The target is the aerobic respiration control sensor protein ArcB from Legionella.

Target sequence: MKRYQLLLVDDSKPAQEAFKAILEDFHCDVIVAESGEEALEECNLMHFDLIVMDLSLPRHNGFEVTELIKTTSLLNKKTPVVALSVHSEAQFARQIQKANISGFISKPFTRREATELMNRLEQGF

Starting nanobody, numbered sequentially rather than by an antibody scheme: EVQLVESGGGLVQPGGSLRLSCAASGRTISSYHMGWFRQAPGQEREFVALILRRRNITDYSDSAKGRFTISRDNAKNTVYLQMNSLKPEDTGVYFCAAIQIDDRILKYWGQGTQVTVSS

The predicted pose of the binder on its target:
Amino acid sequence: MKRYQLLLVDDSKPAQEAFKAILEDFHCDVIVAESGEEALEECNLMHFDLIVMDLSLPRHNGFEVTELIKTTSLLNKKTPVVALSVHSEAQFARQIQKANISGFISKPFTRREATELMNRLEQGF
Amino acid sequence: EVQLVESGGGLVQPGGSLRLSCAASGRTISSYHMGWFRQAPGQEREFVALILRRRNITDYSDSAKGRFTISRDNAKNTVYLQMNSLKPEDTGVYFCAAIQIDDRILKYWGQGTQVTVSS
């Protein structure tokens, strides 16, 4: 069974730990980038099967970072990106389309959301 | 605020080589990810090469990989693009970019230098 490499982009330590704890029972490794700078760096160092862009905070450069990765990272230009937010997908419709984001999950991120996410990953985005 | 001035463009035959330079002033390039982009007439500006501010980690577009090499010289505050095995589809205006990732992504552009590959 394949072990997936996931990048979580989130600067909140409690959110990072909650995400990792939920995904502990799945066949994946979670790498954390605490900023857009770190996310770009990680994406130029290794390939990820999925990037999870947590957007629960206001003023977030996640859409712009997604665009930059898809433009400049040979390793990850085709990697699916899923946004996580307490806000609705409708509030971000234009940014999601512009950044070519592959999915959107409303928080809270629970085991149900994790199961659905991993099923989508196995089937292909 | 960083200012960028490209040079080294010109007319070259297919298979030829050019070396582009991007001289920076106002700020040191060590604070930025540096990149090269190009724009052909009637097309959007497209990515060519990137060199990260930390270490010399580089990345390239599919069309540039294996033919182009980005490098930088922090002491001269200059970024280079060595272009080998040039093809007519490489024709366009080449722009140097300084990219800062902070609360927002800020991109600073030079004026561009023309590269024309024609037989």

Nothing here is measured: a model predicts each structure, and the binding changes reflect how it judges that interface.

Our first mutant carries I101M and I105D in CDR3, and the predicted effect is strongly negative. In the starting nanobody, I101 rests against target G36, E37, L40 and L68, while I105 lies against target E64, V65 and L68. With both replaced, the model cannot place the binder reliably. Aspartate probably suits neither that hydrophobic surface nor the acidic E64, though methionine may share the blame. The starting design remains the current lead.

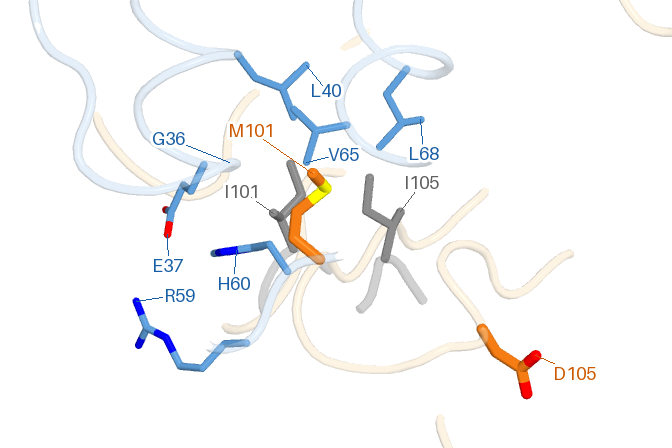
I101M and I105D near target E37, L40, V65 and L68, with old side chains gray, new ones orange and target residues blue. Throughout, dashed lines are the polar contacts of just the one model drawn; a bond that most other predictions lack is treated as absent in the text.

Next comes R55Y in CDR2, which the model finds less likely to bind. The arginine only grazes target L45, and the tyrosine only grazes target E41, so the contacts don't explain the loss.

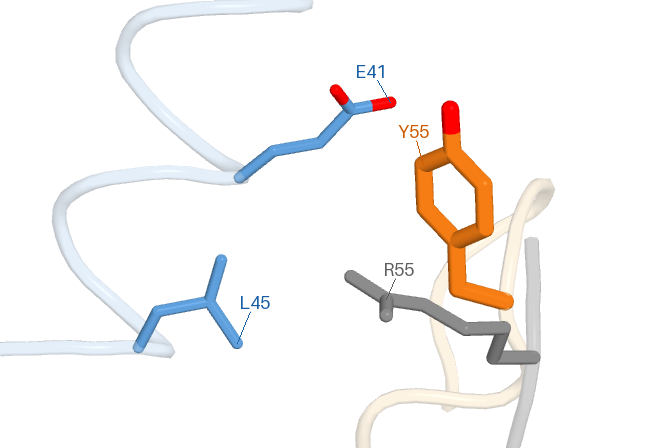
R55Y beside target E41 and L45.

Pairing L50N with D59K, also in CDR2, has a large negative predicted effect. Binder L50 normally leans on target T72, while D59 sits against target S73 and L74 and hydrogen-bonds to the L74 backbone. The mutant has no dependable placement, and either the lost hydrophobic side chain or the long lysine could be responsible.

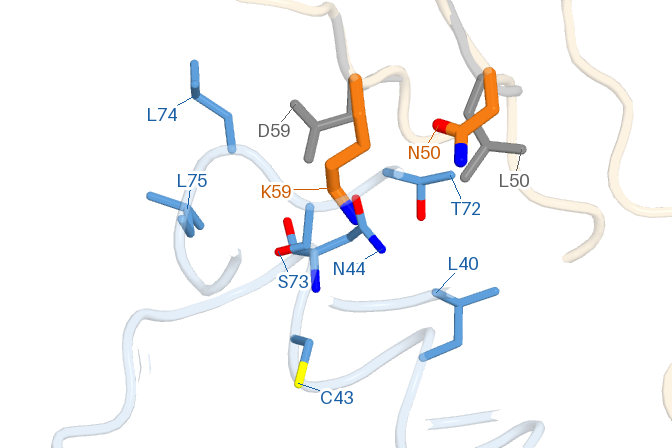
L50N and D59K, laid onto the earlier pose, near target T72, S73 and L74.

With R53Y in CDR2 and K107D in CDR3, the nanobody is far less likely to bind, by the model. Binder R53 forms a salt bridge with target E37, whereas K107 just brushes target L68. No clear pose emerges afterward. Losing the salt bridge is the natural suspect, but both substitutions also make the binder more negative opposite a glutamate-rich surface.

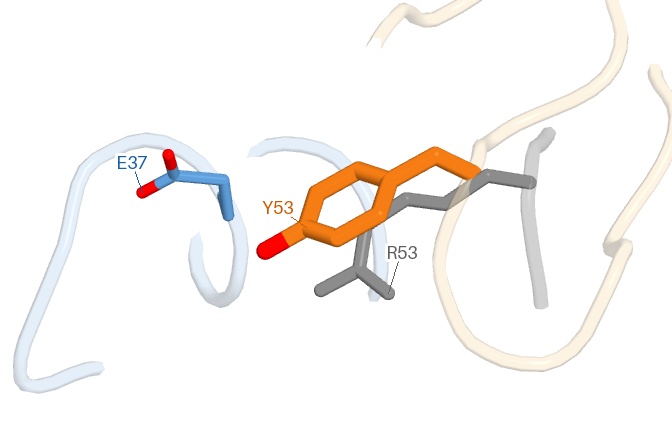
R53Y beside target E37.

Now take I101T alone. Its predicted effect is negative. Threonine hydrogen-bonds to target E37, and binder R54 gains a salt bridge to the same glutamate, but the isoleucine's packing against target G36, E37, L40 and L68 is gone. The new polar contacts apparently cannot make up for it.

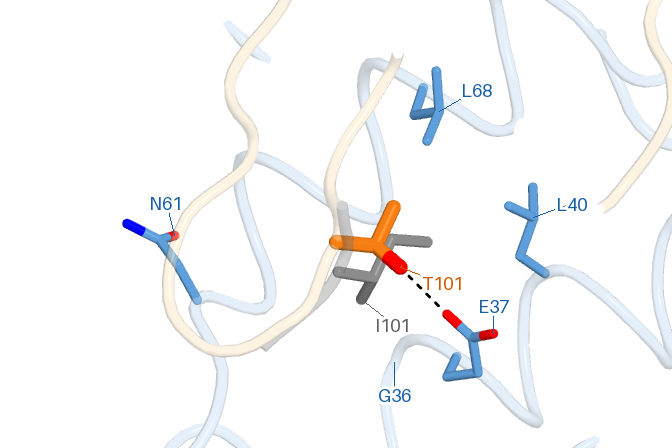
I101T among target G36, E37, L40 and L68.

At the same position, I101E makes binding much less likely in the model, which no longer settles on a pose. A negative charge would land between the target's leucines and beside its E37, plausibly adding repulsion to the loss of packing.

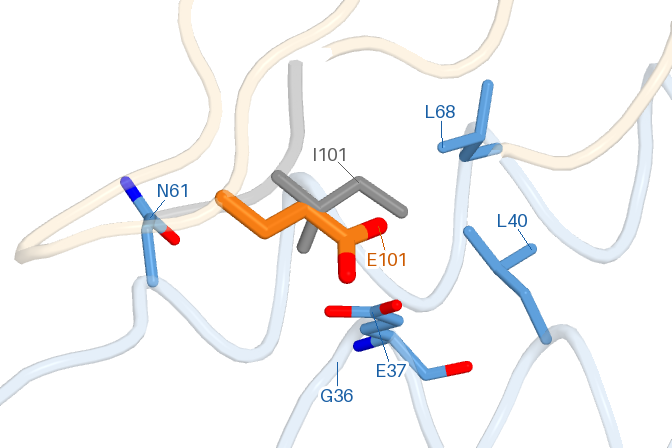
I101E facing target G36, E37, L40 and L68.

Further along CDR3, D103E with R104L has a negative predicted effect. Both original residues barely reach the target. The glutamate makes a backbone-to-backbone hydrogen bond with target R59, the leucine skims target R59 and E64, and binder I57 picks up target N44. These contacts offer no clear reason for the decline.

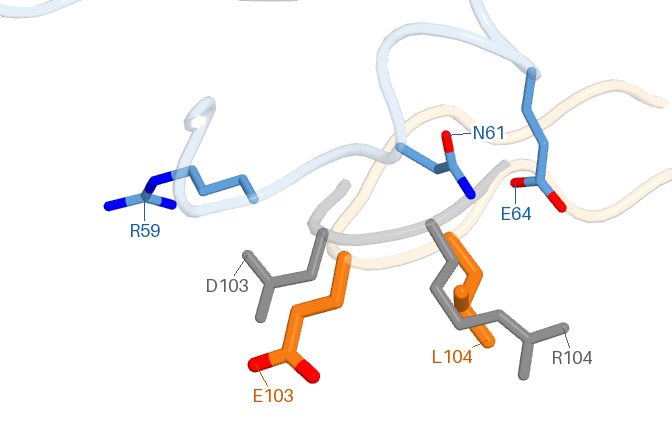
D103E and R104L near target R59, N61 and E64.

Back in CDR2, I57V leaves the prediction essentially unchanged. Valine keeps the contact with target L45 and adds N44, while binder L50 comes off target T72. The smaller side chain seems tolerated, but we don't carry it forward.

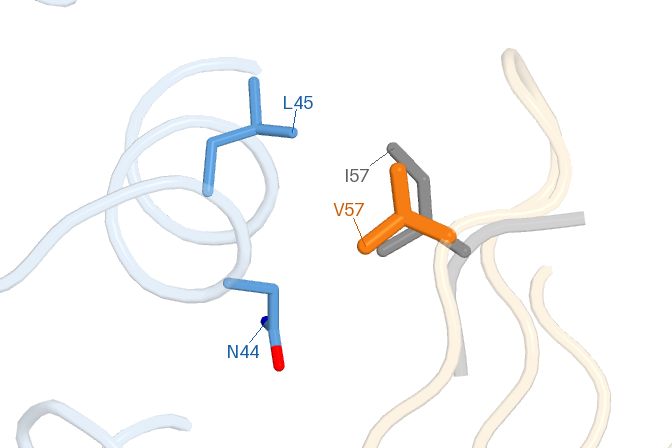
I57V beside target N44 and L45.

For H33Y in CDR1 with R104T in CDR3, the predicted effect is sharply negative. Binder H33 hydrogen-bonds to target E37 and rests on L40, while R104 is peripheral. The model cannot dock this mutant with confidence. Tyrosine may be too bulky for the histidine's place, although neither substitution is tested alone.

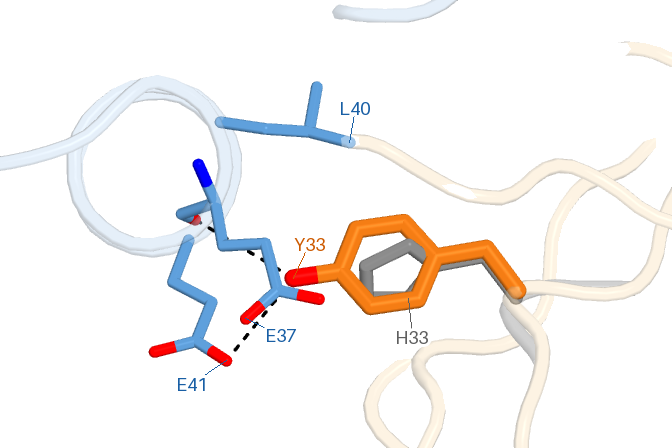
H33Y near target E37, L40 and E41.

The mutant with D103Q and I105P is less likely to bind, by the model. Neither new residue keeps a steady hold on the target. D103 has little contact to lose, but I105 provides both packing and a backbone hydrogen bond to target E64. Proline lacks an amide hydrogen and constrains the loop, which could explain losing both.

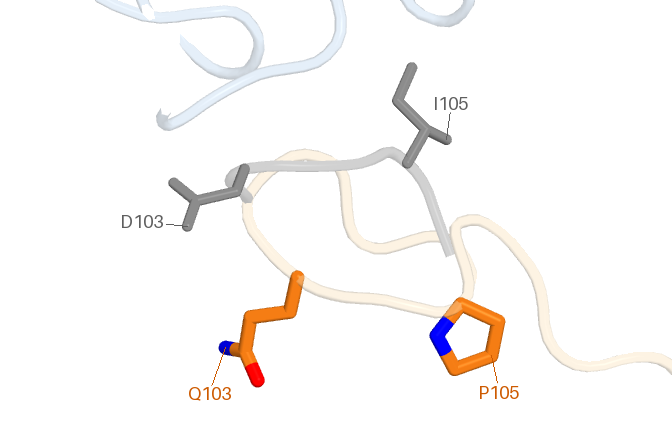
D103Q and I105P, with the old binder laid onto the new pose.

Next we combine R104H and I105V, and the predicted effect is positive. Where arginine hardly touches target N61 and E64, histidine lies against E64 and hydrogen-bonds to it. Valine gives up target L68 but keeps the backbone bond to E64 and the packing against E64 and V65. Binder D102 also gains a salt bridge with target R59. The loop appears better seated, though we can't credit either substitution separately. This mutant becomes the current lead.

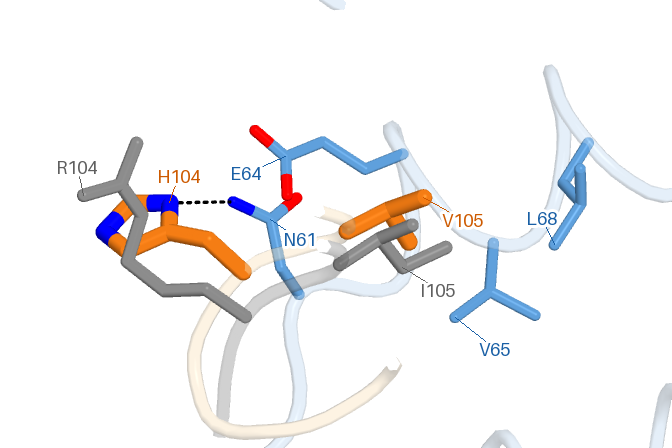
R104H and I105V near target N61, E64, V65 and L68.

On that background, D59N is about neutral in the prediction. The aspartate here contacts target N44 and S73 and hydrogen-bonds to the L74 backbone. Asparagine stays against N44 and bonds instead to that residue and the target's T72 backbone. So the negative charge looks dispensable, but the current lead keeps D59.

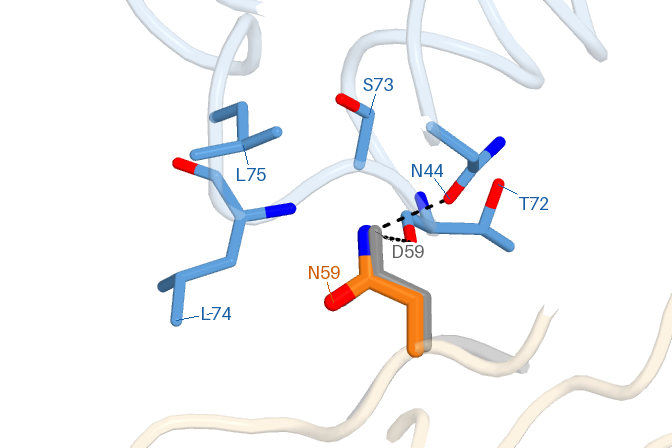
D59N among target N44, T72, S73 and L74.

Putting L52Y in CDR2 together with D103N lowers the modelled likelihood of binding. Tyrosine retains leucine's contacts with target L40 and E41 and adds N44, and asparagine settles against target R59. Nearby, binder T58 and D59 gain hydrogen bonds to N44, D59 shifts its packing from N44 to T72, and binder I57 loses target L45. The larger ring may be displacing its neighbors, though the cause is uncertain.

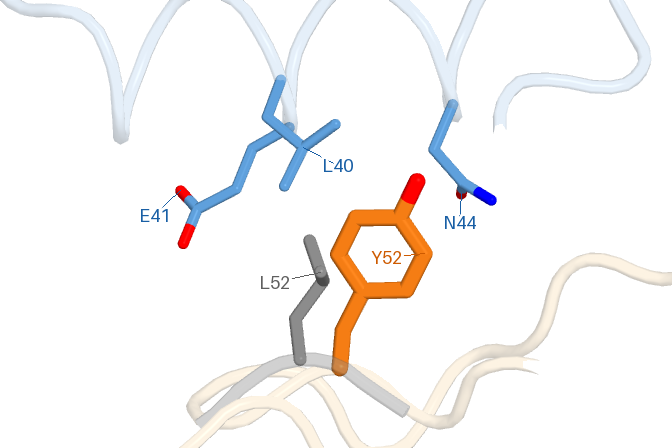
L52Y beside target L40, E41 and N44.

With I57R, the predicted effect is positive. Arginine lies against target L45 as isoleucine does, presumably through its hydrocarbon stem. The change is around target N44: binder L52 now touches it, the T58 backbone hydrogen-bonds to it, and D59 trades packing for a hydrogen bond. Similar contacts appear in the previous mutant, so they can't be the whole story, and positive charge near target E41 may help. I57R joins R104H and I105V in the current lead.

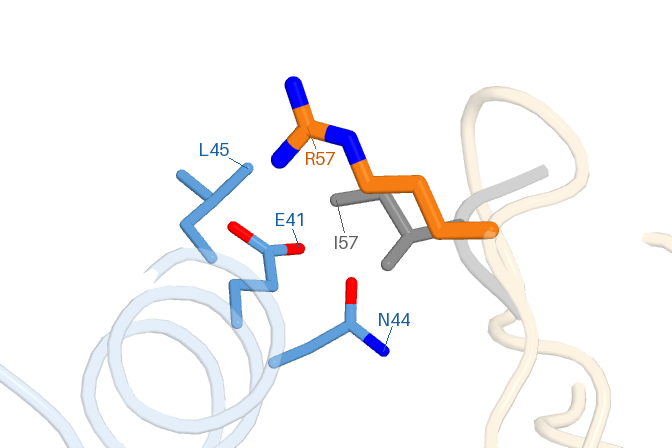
I57R near target E41, N44 and L45.

Now D59K comes by itself, and the model rates it far less likely to bind. In the current lead, aspartate fits against target T72 and S73 while hydrogen-bonding to N44 and the L74 backbone. Lysine yields no trustworthy pose, probably because a long, positive side chain cannot reproduce that compact polar fit.

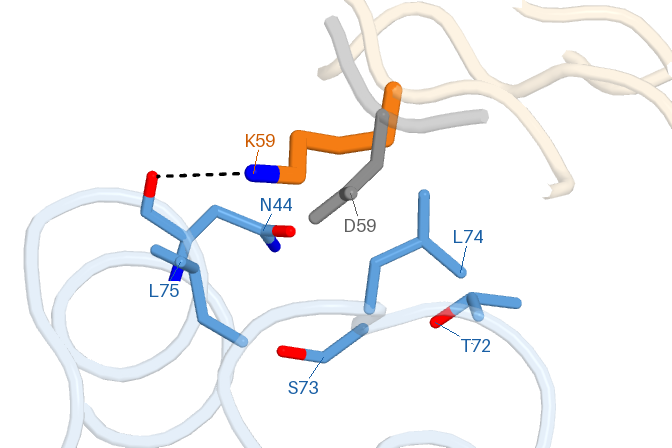
D59K among target N44, T72, S73 and L74.

For D59S, the predicted effect is negative. Serine hydrogen-bonds to target N44 and the backbones of T72 and L74, but aspartate's packing disappears, as does the bond from binder T58 to N44. Serine seems suitably polar but too small.

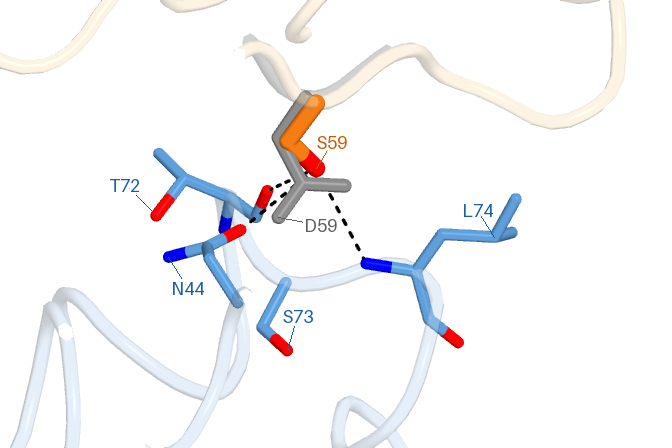
D59S beside target N44, T72, S73 and L74.

D59L leaves the nanobody much less likely to bind, according to the model. Leucine touches target N44 and T72, but its side chain cannot hydrogen-bond. Binder L52 and T58 also lose N44, and I101 lets go of target L40. Roughly the same size without the polarity appears to unsettle the wider interface.

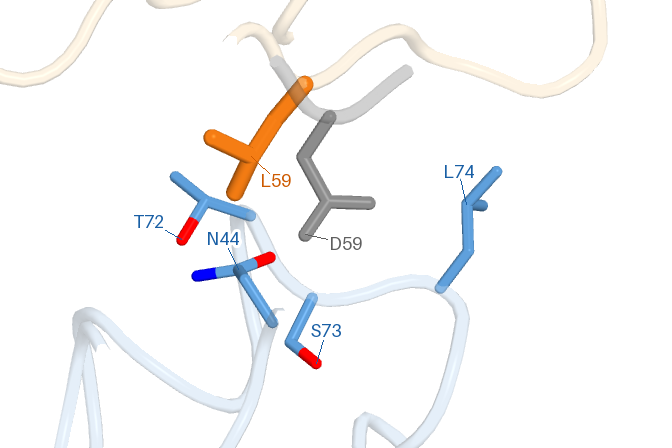
D59L facing target N44, T72, S73 and L74.

The best design overall therefore carries I57R, R104H and I105V, and by the model it is far more likely to bind than the starting nanobody, with a confidently predicted interface.

Final sequence: EVQLVESGGGLVQPGGSLRLSCAASGRTISSYHMGWFRQAPGQEREFVALILRRRNRTDYSDSAKGRFTISRDNAKNTVYLQMNSLKPEDTGVYFCAAIQIDDHVLKYWGQGTQVTVSS

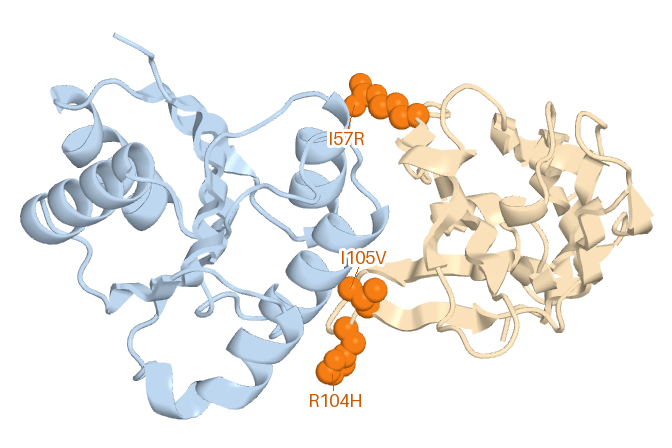
The final complex, with the target pale blue, the binder pale orange and the side chains of I57R, R104H and I105V as orange spheres.

So what does ArcB want from a binder? The predictions favor hydrophobic side chains against its helices: binder I101 on target L40 and L68, L52 on L40, and V105 on V65, supported by binder I99 on L68 and by F47 and L50 on T72. Around these, they favor partners for the target's charges: binder H33 and R53 for E37, R54 for E41, H104 for E64, D102 for R59 and D62 for K77, although several of these are never varied.

In CDR2, the model prefers arginine at 57 and a compact hydrogen-bonding residue at 59, either aspartate or asparagine, to link target N44 with the backbone from T72 to L74. It disfavors threonine or glutamate at binder position 101, lysine, leucine or serine at 59, and tyrosine at 55. On the weaker evidence of paired substitutions, it also argues against aspartate or proline at 105, asparagine at 50, and tyrosine at 33, 52 or 53.